User: I'm starting from an antibody Fv, a heavy and a light variable domain, aimed at an XRE family transcriptional regulator from Bifidobacterium pseudolongum. The sequences are below. How does this design sit on its target?
Target: MSETTTVSFRTDREVKEEAKALFESMGMDLSTALNVFLRQSILDNGMPFTIMRERPANIKARRQVDSA
Starting design: VH: QVQLVQSGAEVRKPGASVKVSCKASGDSINYEPISWVRQAPGQGLEWMGSILSKLDITAYAQKFQGRVTITADESTSTAYMELSSLRSEDTAIYYCARLDFGRLAWGSWGKGTLVTVSS VL: DIQMTQSPSTLSASIGDRVTITCRASEGIFIFVAWYQQKPGKAPKLLIYKASRLQSGAPSRFSGSGSGTDFTLTISSLQPDDFATYYCQQLYKRPLTFGGGTKLEIK

Modelled complex:
């Protein structure tokens, strides 16, 4: 069993609140979503997504490039 | 425009189960959550749970945990809600609704399925 | 669970009136409120999302406001088609709870 610890960081309040609501709408709390990101980053040995300014027109195509 | 087509009215006895379907026409149900909401006669709206089938995520309201099962069939674009151990207070109209992620609101609703539980 | 307290439960008004319906959340939910209209025997229909954004196809006489815990739905000039029951809903934290509803009746 791994020990658990707390991670804290600063972010824009609006970004935090909108992300929370988004993940809640998916059925996850924010901490679960962030833990998924950390684990995927370790598995991929890098950033597990392509950084974009705007949401892509085809969300399905974006998922196919996440292993880089 | 997505239309959500629900299965027809059901009558059940207490202790039985019922399974209601919700078929999306026009596009796949996989990429935005489908939620189930019920409304007892003369009462308000009550969220039961949701499924996001692309990520295999379900969420249930605590009140229904253990009695409700929400599933989806991606090949037919159909979501299902099964409610077991039915009681008379489960008599209600059961709606499916689709979340719009950009709006964070339910912009598409099925017409509802009446489930009547009577002895 | 976040409770959504909606008031009034019943409202009588005349065509042409300005109508205001309120909804209070038991804790802060930022702007993540939707408003729905429901007519007898019909499914709810989305009017307002993110507290103040008008849904495509909804009449411009509907508006929403608020953030945090206190939210309002306003109909600027009541029309015959507006007699219905209205629900607020929070979409900030599961379970995704609704207000108790406001039945808007003709005076």
């Amino acid at each position: 069993m791994s020990e658990t610890t707390t991670v804290s960081f600063r972010t824009d309040r609006e970004v935090k609140e909108e992300a929370k609501a988004l993940f809640e709408s998916m059925g996850m709390d924010l901490s679960t979503a962030l833990n998924v990101f950390l684990r995927q980053s370790i598995l991929d040995n890098g950033m597990p997504f392509t950084i974009m300014r705007e949401r892509p027109a085809n969300i399905k195509a974006r998922r196919q490039v996440d292993s880089a | 425009q997505v239309q959500l087509v629900q299965s027809g009215a059901e009558v059940r006895k207490p202790g039985a189960s019922v399974k209601v379907s919700c078929k999306a026409s026009g596009d796949s149900i996989n990429y935005e959550p489908i939620s189930w909401v019920r409304q007892a006669p003369g009462q308000g709206l009550e969220w039961m749970g949701s499924i996001l089938s692309k990520l295999d995520i379900t969420a249930y309201a605590q009140k229904f945990q253990g009695r409700v099962t929400i599933t989806a069939d991606e090949s037919t674009s159909t979501a299902y809600m099964e409610l077991s151990s039915l009681r008379s207070e489960d008599t209600a109209i059961y709606y499916c609704a689709r979340l719009d992620f950009g709006r964070l609101a339910w912009g598409s609703w099925g017409k509802g399925t009446l489930v009547t539980v009577s002895s | 669970d976040i409770q959504m307290t909606q008031s009034p439960s019943t409202l009588s008004a005349s065509i042409g009136d300005r109508v205001t319906i309120t909804c209070r959340a038991s804790e802060g939910i930022f702007i993540f409120v939707a408003w729905y209209q429901q007519k007898p025997g019909k499914a709810p229909k989305l009017l307002i999302y993110k507290a103040s954004r008008l849904q495509s196809g909804a009449p411009s006489r509907f508006s929403g406001s608020g953030s945090g815990t206190d939210f309002t739905l306003t109909i600027s000039s009541l029309q015959p088609d507006d007699f219905a029951t209205y629900y607020c809903q929070q979409l900030y934290k599961r379970p995704l709870t609704f207000g108790g509803g406001t039945k808007l009746e003709i005076k």

Expert: There is no confident answer yet: the modelling doesn't settle on a reliable placement for the starting design, so its contacts can't be described. Everything here, structures and outcomes alike, is worked out computationally from models of the interface, not measured by experiment. Whether any of these designs really binds is unknown. Residues are counted straight along each chain, so the numbers may differ from standard antibody schemes.

User: Take a first trial with two mutations, heavy Leu99 to Asn in CDR-H3 and light Lys93 to Glu in CDR-L3. If you can, please tell me: does the binder become less sticky toward the target?

Expert: No, it is predicted to become stickier, by a plain margin, and this pair is carried forward as the best design so far. In the new model, light Glu93 forms a salt bridge with the target's Lys20, while heavy Asn99 only grazes the target's Ser25. The old contacts are unknown, so the comparison is one-sided. A likely reason is charge: Glu is opposite to Lys20, where the original Lys would be alike. The two mutations arrive together, so their shares can't be separated.

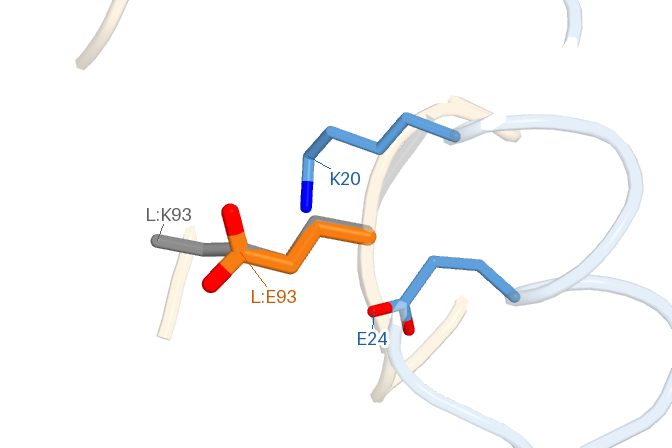
Light Lys93 to Glu beside the target's Lys20 and Glu24, with the old side chain in gray, the new one in orange and the target's residues in blue. Only one of the repeated predictions is pictured each time, with dashes for its possible hydrogen bonds; only those that persist from model to model count as bonds in the text.

User: Now heavy Tyr31 to Gln in CDR-H1, together with heavy Ile57 to Trp in CDR-H2. Would that be a gain or a loss for binding to the target?

Expert: A loss, and a large one by prediction; the best design so far stays as it is. Before the change, heavy Ile57 packs against the target's Gly27 and Met28, while heavy Tyr31 has no lasting contact with the target. With both mutations the model no longer finds a dependable placement, so no new contacts can be read. Trp is much bulkier than Ile and may be too large for this spot, but the trial can't separate it from the change at 31.

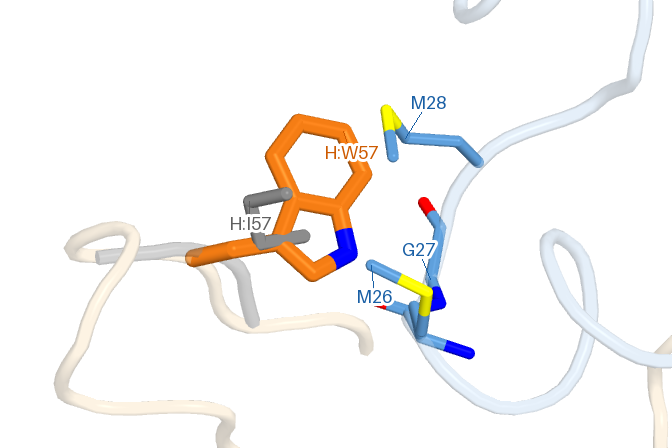
Heavy Ile57 to Trp, laid onto the earlier design's pose, near the target's Met26, Gly27 and Met28.

User: What about a single mutation in CDR-L3, light Leu91 to Phe? Does it make the binder–target association less stable?

Expert: No, the predicted stability is about the same, so the mutation isn't carried forward. Leu91 makes only slight contact with the target's Ala21. Phe91 packs against the target's Ser25 instead, and the binder's whole pose shifts somewhat. The larger aromatic side chain offers more surface, but perhaps the shift offsets what that contact adds.

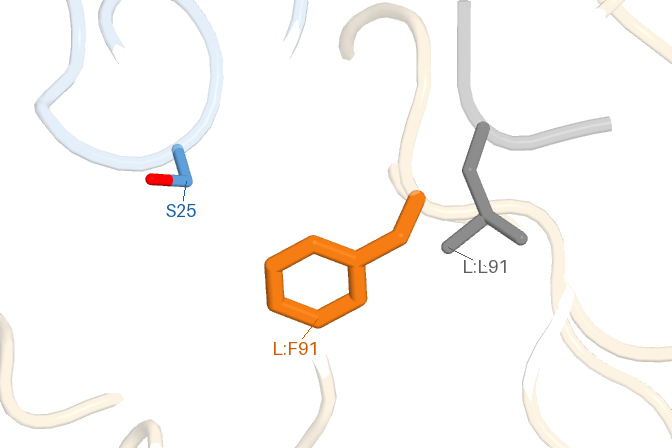
Light Leu91 to Phe, with the target's Ser25.

User: Back to CDR-H2, with heavy Ile57 to Tyr as the only mutation. Evaluate how it affects this binder compared with the best design so far.

Expert: It probably underperforms the reference by a large margin, and the best design so far is kept. Ile57 packs against the target's Gly27 and Met28; with Tyr there, the model loses its confident placement. Since nothing else changes, the predicted loss belongs to this substitution. Tyr is larger and more polar than Ile, which may make it a poor match for a contact that includes the greasy side chain of Met28.

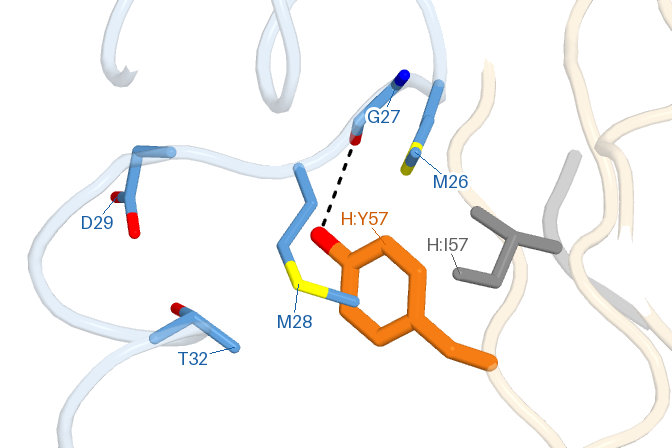
Heavy Ile57 to Tyr near the target's Met26, Gly27, Met28, Asp29 and Thr32.

User: Next, a single mutation in CDR-H3, heavy Phe101 to Leu. Does it raise, lower or preserve binding to the target?

Expert: It is predicted to raise it, plainly, and Leu101 joins the best design so far. Phe101 has no lasting contact with the target, whereas Leu101 packs against the target's Leu22, Ser25 and Met26. Elsewhere, light Arg94 gains a salt bridge with the target's Asp29. A smaller, flexible aliphatic side chain probably suits the largely nonpolar surface offered by Leu22 and Met26.

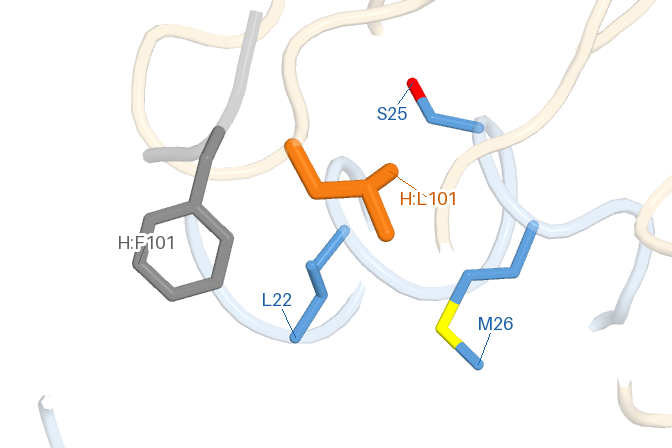
Heavy Phe101 to Leu, with the old binder laid onto the new pose, near the target's Leu22, Ser25 and Met26.

User: Now a triple trial: heavy Asn99 to Tyr in CDR-H3, light Phe32 to Leu in CDR-L1 and light Leu91 to Phe in CDR-L3. Does the binder become less sticky toward the target?

Expert: Yes, much less sticky by prediction, and none of the three is kept. In the best design so far, light Phe32 packs against the target's Glu17, Glu18 and Ala21. Heavy Asn99 touches Ser25 lightly, and light Leu91 does the same with Ala21 and Ser25. The triple variant has no reliable pose to compare. Replacing Phe32 removes an aromatic ring from a well-used contact, which may contribute, but the trial can't apportion the loss. Light Leu91 to Phe alone made little difference in an earlier background.

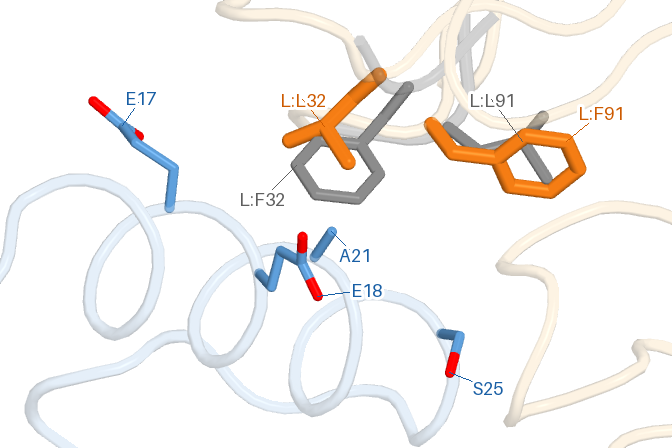
Light Phe32 to Leu and light Leu91 to Phe, with the target's Glu17, Glu18, Ala21 and Ser25.

User: Suppose light Phe32 becomes Tyr instead, alongside light Leu91 to Ile. Would that be a gain or a loss for binding to the target?

Expert: A plain loss, according to the prediction, so the best design so far is unchanged. Yet Tyr32 keeps the packing against the target's Glu17, Glu18 and Ala21, and its side chain adds a hydrogen bond to the backbone of Glu18. Ile91 touches Ala21 and Ser25 as lightly as Leu91 did. These contacts don't explain the loss, and the pair leaves open which mutation matters. An extra hydrogen bond in a model is no guarantee of a better predicted binder.

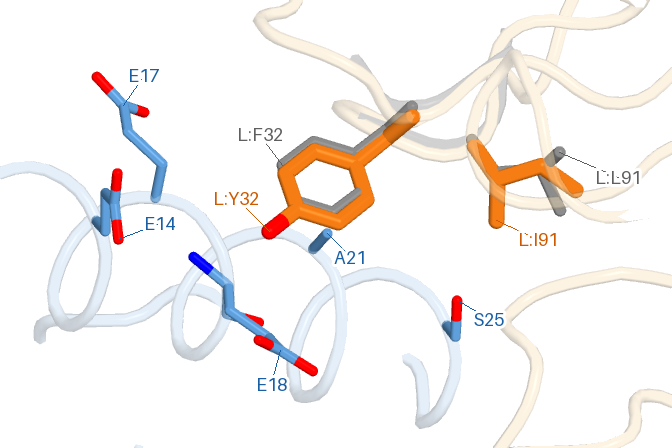
Light Phe32 to Tyr and light Leu91 to Ile, with the target's Glu14, Glu17, Glu18, Ala21 and Ser25.

User: Try heavy Leu55 to Glu in CDR-H2 with light Tyr92 to Gln in CDR-L3. Does this make the binder–target association less stable?

Expert: Yes, the association is predicted to be plainly less stable, and both mutations are dropped. Heavy Leu55 has a slight contact with the target's Met26, which Glu55 loses. Light Tyr92 hydrogen-bonds to the target's Glu17 and packs against Glu17 and Lys20; Gln92 keeps the hydrogen bond but not the packing. The likely cost is lost contact surface, since Gln has no aromatic ring and a charged Glu is a poor partner for Met26. The two effects aren't separated.

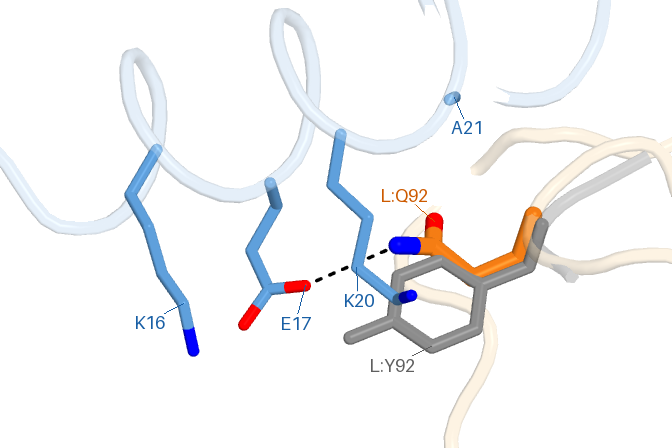
Light Tyr92 to Gln near the target's Lys16, Glu17, Lys20 and Ala21.

User: Another triple: heavy Glu32 to Tyr in CDR-H1, heavy Gly107 to Asp in CDR-H3 and light Leu96 to Phe in CDR-L3. Evaluate how it affects this binder compared with the best design so far.

Expert: It probably outperforms the reference, plainly, and all three mutations are carried forward. Light Leu96 has no lasting target contact, while Phe96 packs against the target's Glu24 and Ser25. Neither heavy position touches the target steadily before or after. There is a cost too: light Arg94 loses its packing on Glu24 and its salt bridge with Asp29. The broad aromatic side chain of Phe96 may help by covering more of the target, but the heavy-chain changes can't be ruled out as contributors.

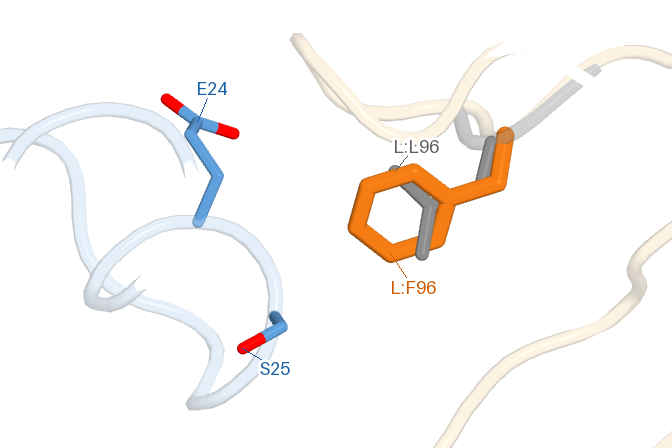
Light Leu96 to Phe, with the target's Glu24 and Ser25.

User: With that as the reference, consider light Phe32 to Tyr plus light Arg94 to Asn. Does the pair raise, lower or preserve binding to the target?

Expert: It is predicted to lower it, plainly, so the reference stands. Tyr32 again holds the packing on the target's Glu17, Glu18 and Ala21 and adds a hydrogen bond to the backbone of Glu18. Position 94 changes more. Arg94 has a salt bridge with Glu24, a side-chain hydrogen bond to the backbone of Gly27, and packing on Gly27 and Met28. Asn94 retains only the hydrogen bond from its own backbone to Glu24. Light Phe96 also loses its packing on Ser25. Asn is shorter and uncharged, so it can't replace the salt bridge, a probable part of the loss, though Tyr32 may share in it.

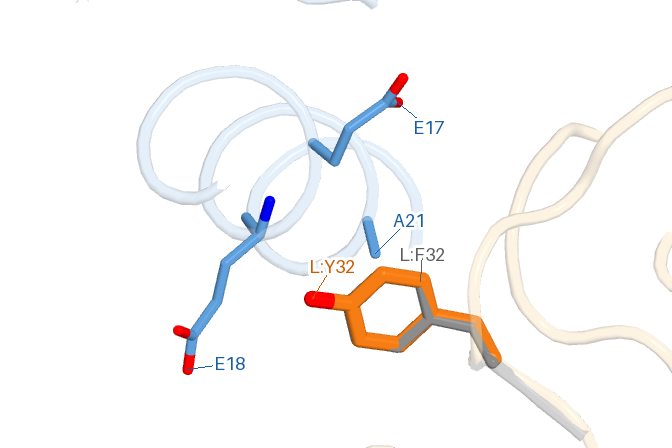
Light Phe32 to Tyr, with the old binder laid onto the new pose, near the target's Glu17, Glu18 and Ala21.

User: What about heavy Leu52 to Phe in CDR-H2 with heavy Trp106 to His in CDR-H3? Does the binder become less sticky toward the target?

Expert: No, it is predicted to become plainly stickier, and the pair enters the best design so far. Position 52 packs against the target's Met26 with either side chain, and position 106 has no lasting target contact in either form. Light Arg94 regains packing on Glu24, but light Glu93 now lies near that same Glu24, a pairing of like charges that should be unfavorable. The aromatic ring of Phe52 may suit Met26 well, but the contacts give only a thin explanation, and the trial doesn't isolate either mutation.

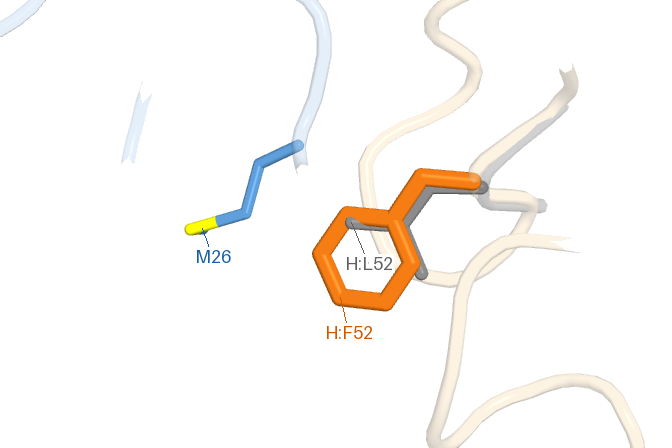
Heavy Leu52 to Phe, with the old binder laid onto the new pose, beside the target's Met26.

User: Consider heavy Tyr31 to Phe in CDR-H1, heavy Leu104 to Gly in CDR-H3 and light Phe96 to Ile in CDR-L3 together. Would that be a gain or a loss for binding to the target?

Expert: A large loss by prediction, and the best design so far remains in place. Heavy Leu104 packs against the target's Ala21 and Leu22, and Gly104 has no side chain to do so. Light Phe96 packs against Glu24 and Ser25, but Ile96 makes no steady contact. Heavy position 31 stays clear of the target throughout. Heavy Asn99 also loses a hydrogen bond to Ser25, and light Arg94 its packing on Glu24. The loss of nonpolar surface at two positions is a reasonable explanation, without showing which counts more.

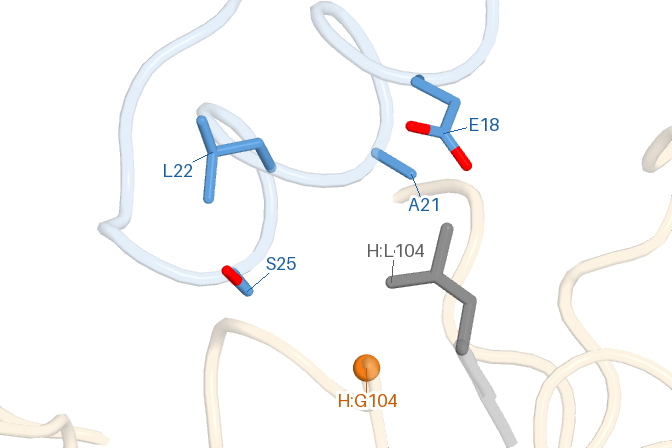
Heavy Leu104 to Gly near the target's Glu18, Ala21, Leu22 and Ser25.

User: Now heavy Tyr31 to Asn in CDR-H1 with light Ile29 to Val in CDR-L1. Does this make the binder–target association less stable?

Expert: No, its predicted stability is about the same, so there is no reason to replace the best design so far. Neither position has a lasting contact with the target, before or after. The one listed difference is that light Glu93 no longer sits close to the like-charged Glu24, and even that brings no clear benefit. The small effect probably reflects how little these two side chains take part in the interface.

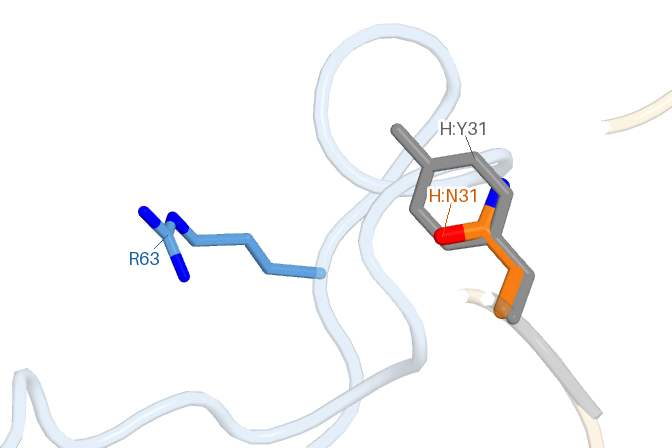
Heavy Tyr31 to Asn, with the target's Arg63.

User: Take two CDR-H3 mutations, heavy Asn99 to Gln and heavy Leu104 to Ala. Evaluate how they affect this binder compared with the best design so far.

Expert: The pair probably underperforms the reference, plainly, and isn't adopted. Asn99 hydrogen-bonds to the target's Ser25; the longer Gln99 packs against Ser25 without that bond. Leu104 packs against Ala21 and Leu22, and Ala104 makes no steady contact. Ala is still nonpolar but is probably too small to fill Leu's role. Both positions lose something, so the blame can't be assigned to one.

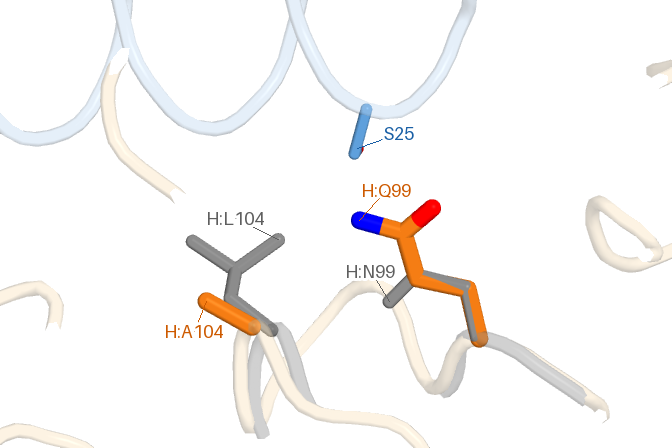
Heavy Asn99 to Gln and heavy Leu104 to Ala, with the old binder laid onto the new pose, near the target's Ser25.

User: Next, heavy Arg103 to Gln in CDR-H3 with light Ile29 to Val in CDR-L1. Does this raise, lower or preserve binding to the target?

Expert: It is predicted to preserve it, near enough, and the best design so far is retained. Neither position touches the target steadily in either version. Removing the positive charge of Arg103 makes little predicted difference, probably because that side chain isn't engaged with the target.

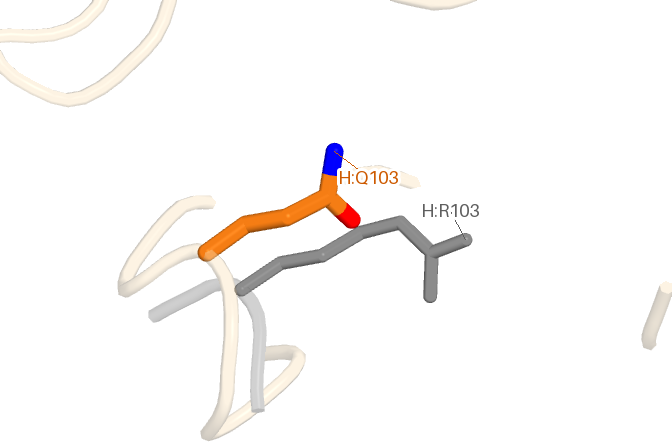
Heavy Arg103 to Gln, with no target residue close enough to be drawn.

User: Now heavy Ile57 to Phe in CDR-H2, with light Leu91 to Ile and light Arg94 to Ile in CDR-L3. Does the binder become less sticky toward the target?

Expert: Yes, far less sticky by prediction, so the best design so far is kept. Heavy Phe57 still packs on the target's Met28 but not on Gly27. Light Ile91 repeats Leu91's faint contacts with Ala21 and Ser25. Arg94 gives up salt bridges with Glu24 and Asp29 and a side-chain hydrogen bond to the backbone of Gly27. Ile94 keeps the backbone hydrogen bond to Glu24 and packing on Glu24 and Gly27. New packing by heavy Leu55 on Met26 and light Glu93 on Lys20 doesn't compensate. Losing Arg94's charge beside two acidic residues is a likely contributor, but Phe57 may be another.

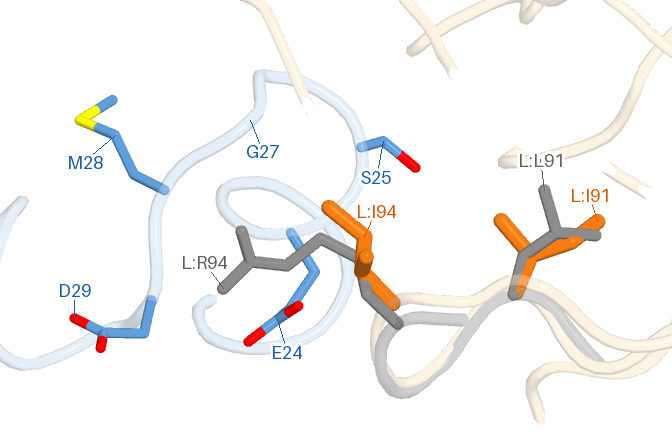
Light Arg94 to Ile and light Leu91 to Ile, with the target's Glu24, Ser25, Gly27, Met28 and Asp29.

User: And light Phe32 to Asp in CDR-L1, on its own? Would that be a gain or a loss for binding to the target?

Expert: A large loss, the prediction says, and the best design so far stands. Phe32 packs against the target's Glu17, Glu18 and Ala21; with Asp32 the model has no trustworthy pose. This is a single mutation, so the predicted loss is its own. Asp removes the aromatic ring and puts a negative charge where the target already has two, so repulsion is a plausible cause.

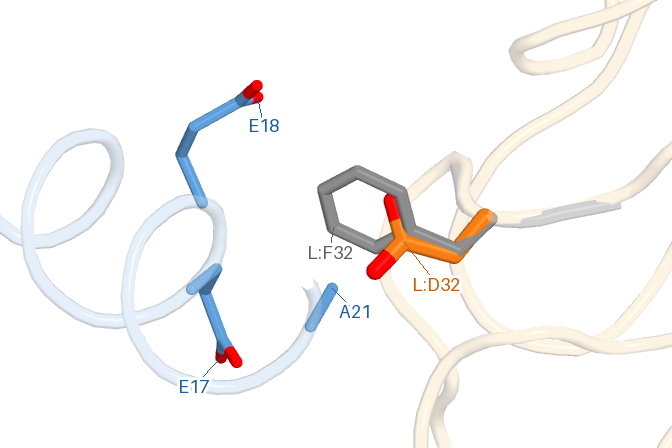
Light Phe32 to Asp, laid onto the earlier design's pose, near the target's Glu17, Glu18 and Ala21.

User: Which design comes out best overall, and how does it sit?

Expert: The best is the one that took in heavy Leu52 to Phe and heavy Trp106 to His, on top of the mutations already carried forward. It is predicted to be far better than the starting design, and its modelled interface is confident.
Final design: VH: QVQLVQSGAEVRKPGASVKVSCKASGDSINYYPISWVRQAPGQGLEWMGSIFSKLDITAYAQKFQGRVTITADESTSTAYMELSSLRSEDTAIYYCARNDLGRLAHDSWGKGTLVTVSS VL: DIQMTQSPSTLSASIGDRVTITCRASEGIFIFVAWYQQKPGKAPKLLIYKASRLQSGAPSRFSGSGSGTDFTLTISSLQPDDFATYYCQQLYERPFTFGGGTKLEIK

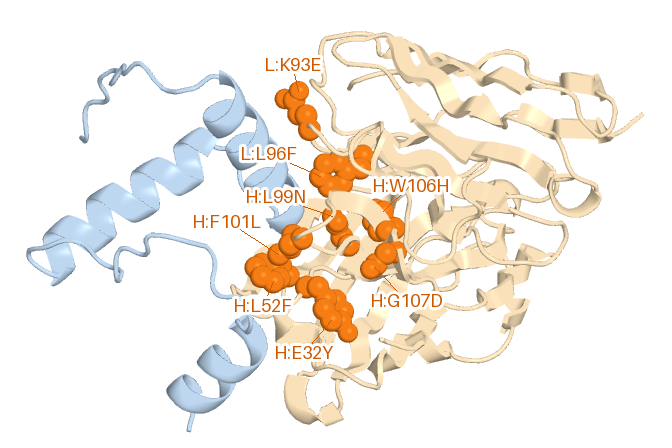
The whole final complex, with the target in pale blue, the binder in pale orange and the side chains that differ from the start as orange spheres.

User: So what does this target want from a binder?

Expert: The predictions favor a nonpolar heavy-chain patch beside a light chain that combines aromatic rings with well-placed charges.

On the heavy chain, Ile57 belongs against the target's Gly27 and Met28. Tyr alone is heavily disfavored there, and Trp and Phe appear only in losing combinations. Leu101 is favored over Phe, packing on Leu22 and Met26. Leu104 covers Ala21 and Leu22; Gly and Ala both lose that contact, though always alongside other mutations. Phe52 on Met26 and Asn99, hydrogen-bonded to Ser25, fit the best design, but their separate value isn't settled.

On the light chain, keep Phe32 against Glu17, Glu18 and Ala21. Asp is clearly disfavored, while Leu and Tyr fare poorly only in company. Tyr92 gives both packing and a hydrogen bond at Glu17, and Phe96 covers Glu24 and Ser25. Arg94 suits the acidic Glu24 and Asp29; the uncharged Asn and Ile lose its salt bridges, again in mixed trials. Lys50 pairs with Glu18, and Phe30 packs on Glu14 and Glu17, but neither is tested by mutation. Glu93 is a compromise: it can pair with Lys20, yet in the final model it sits near the like-charged Glu24.

Avoid adding negative charge beside Glu17 and Glu18, trimming the nonpolar side chains that cover Ala21 and Leu22, or putting a bulky ring at heavy 57. Heavy 31, heavy 103 and light 29 look more forgiving, since some changes there leave the prediction about level. So does light 91, where Phe alone changed little in an earlier background.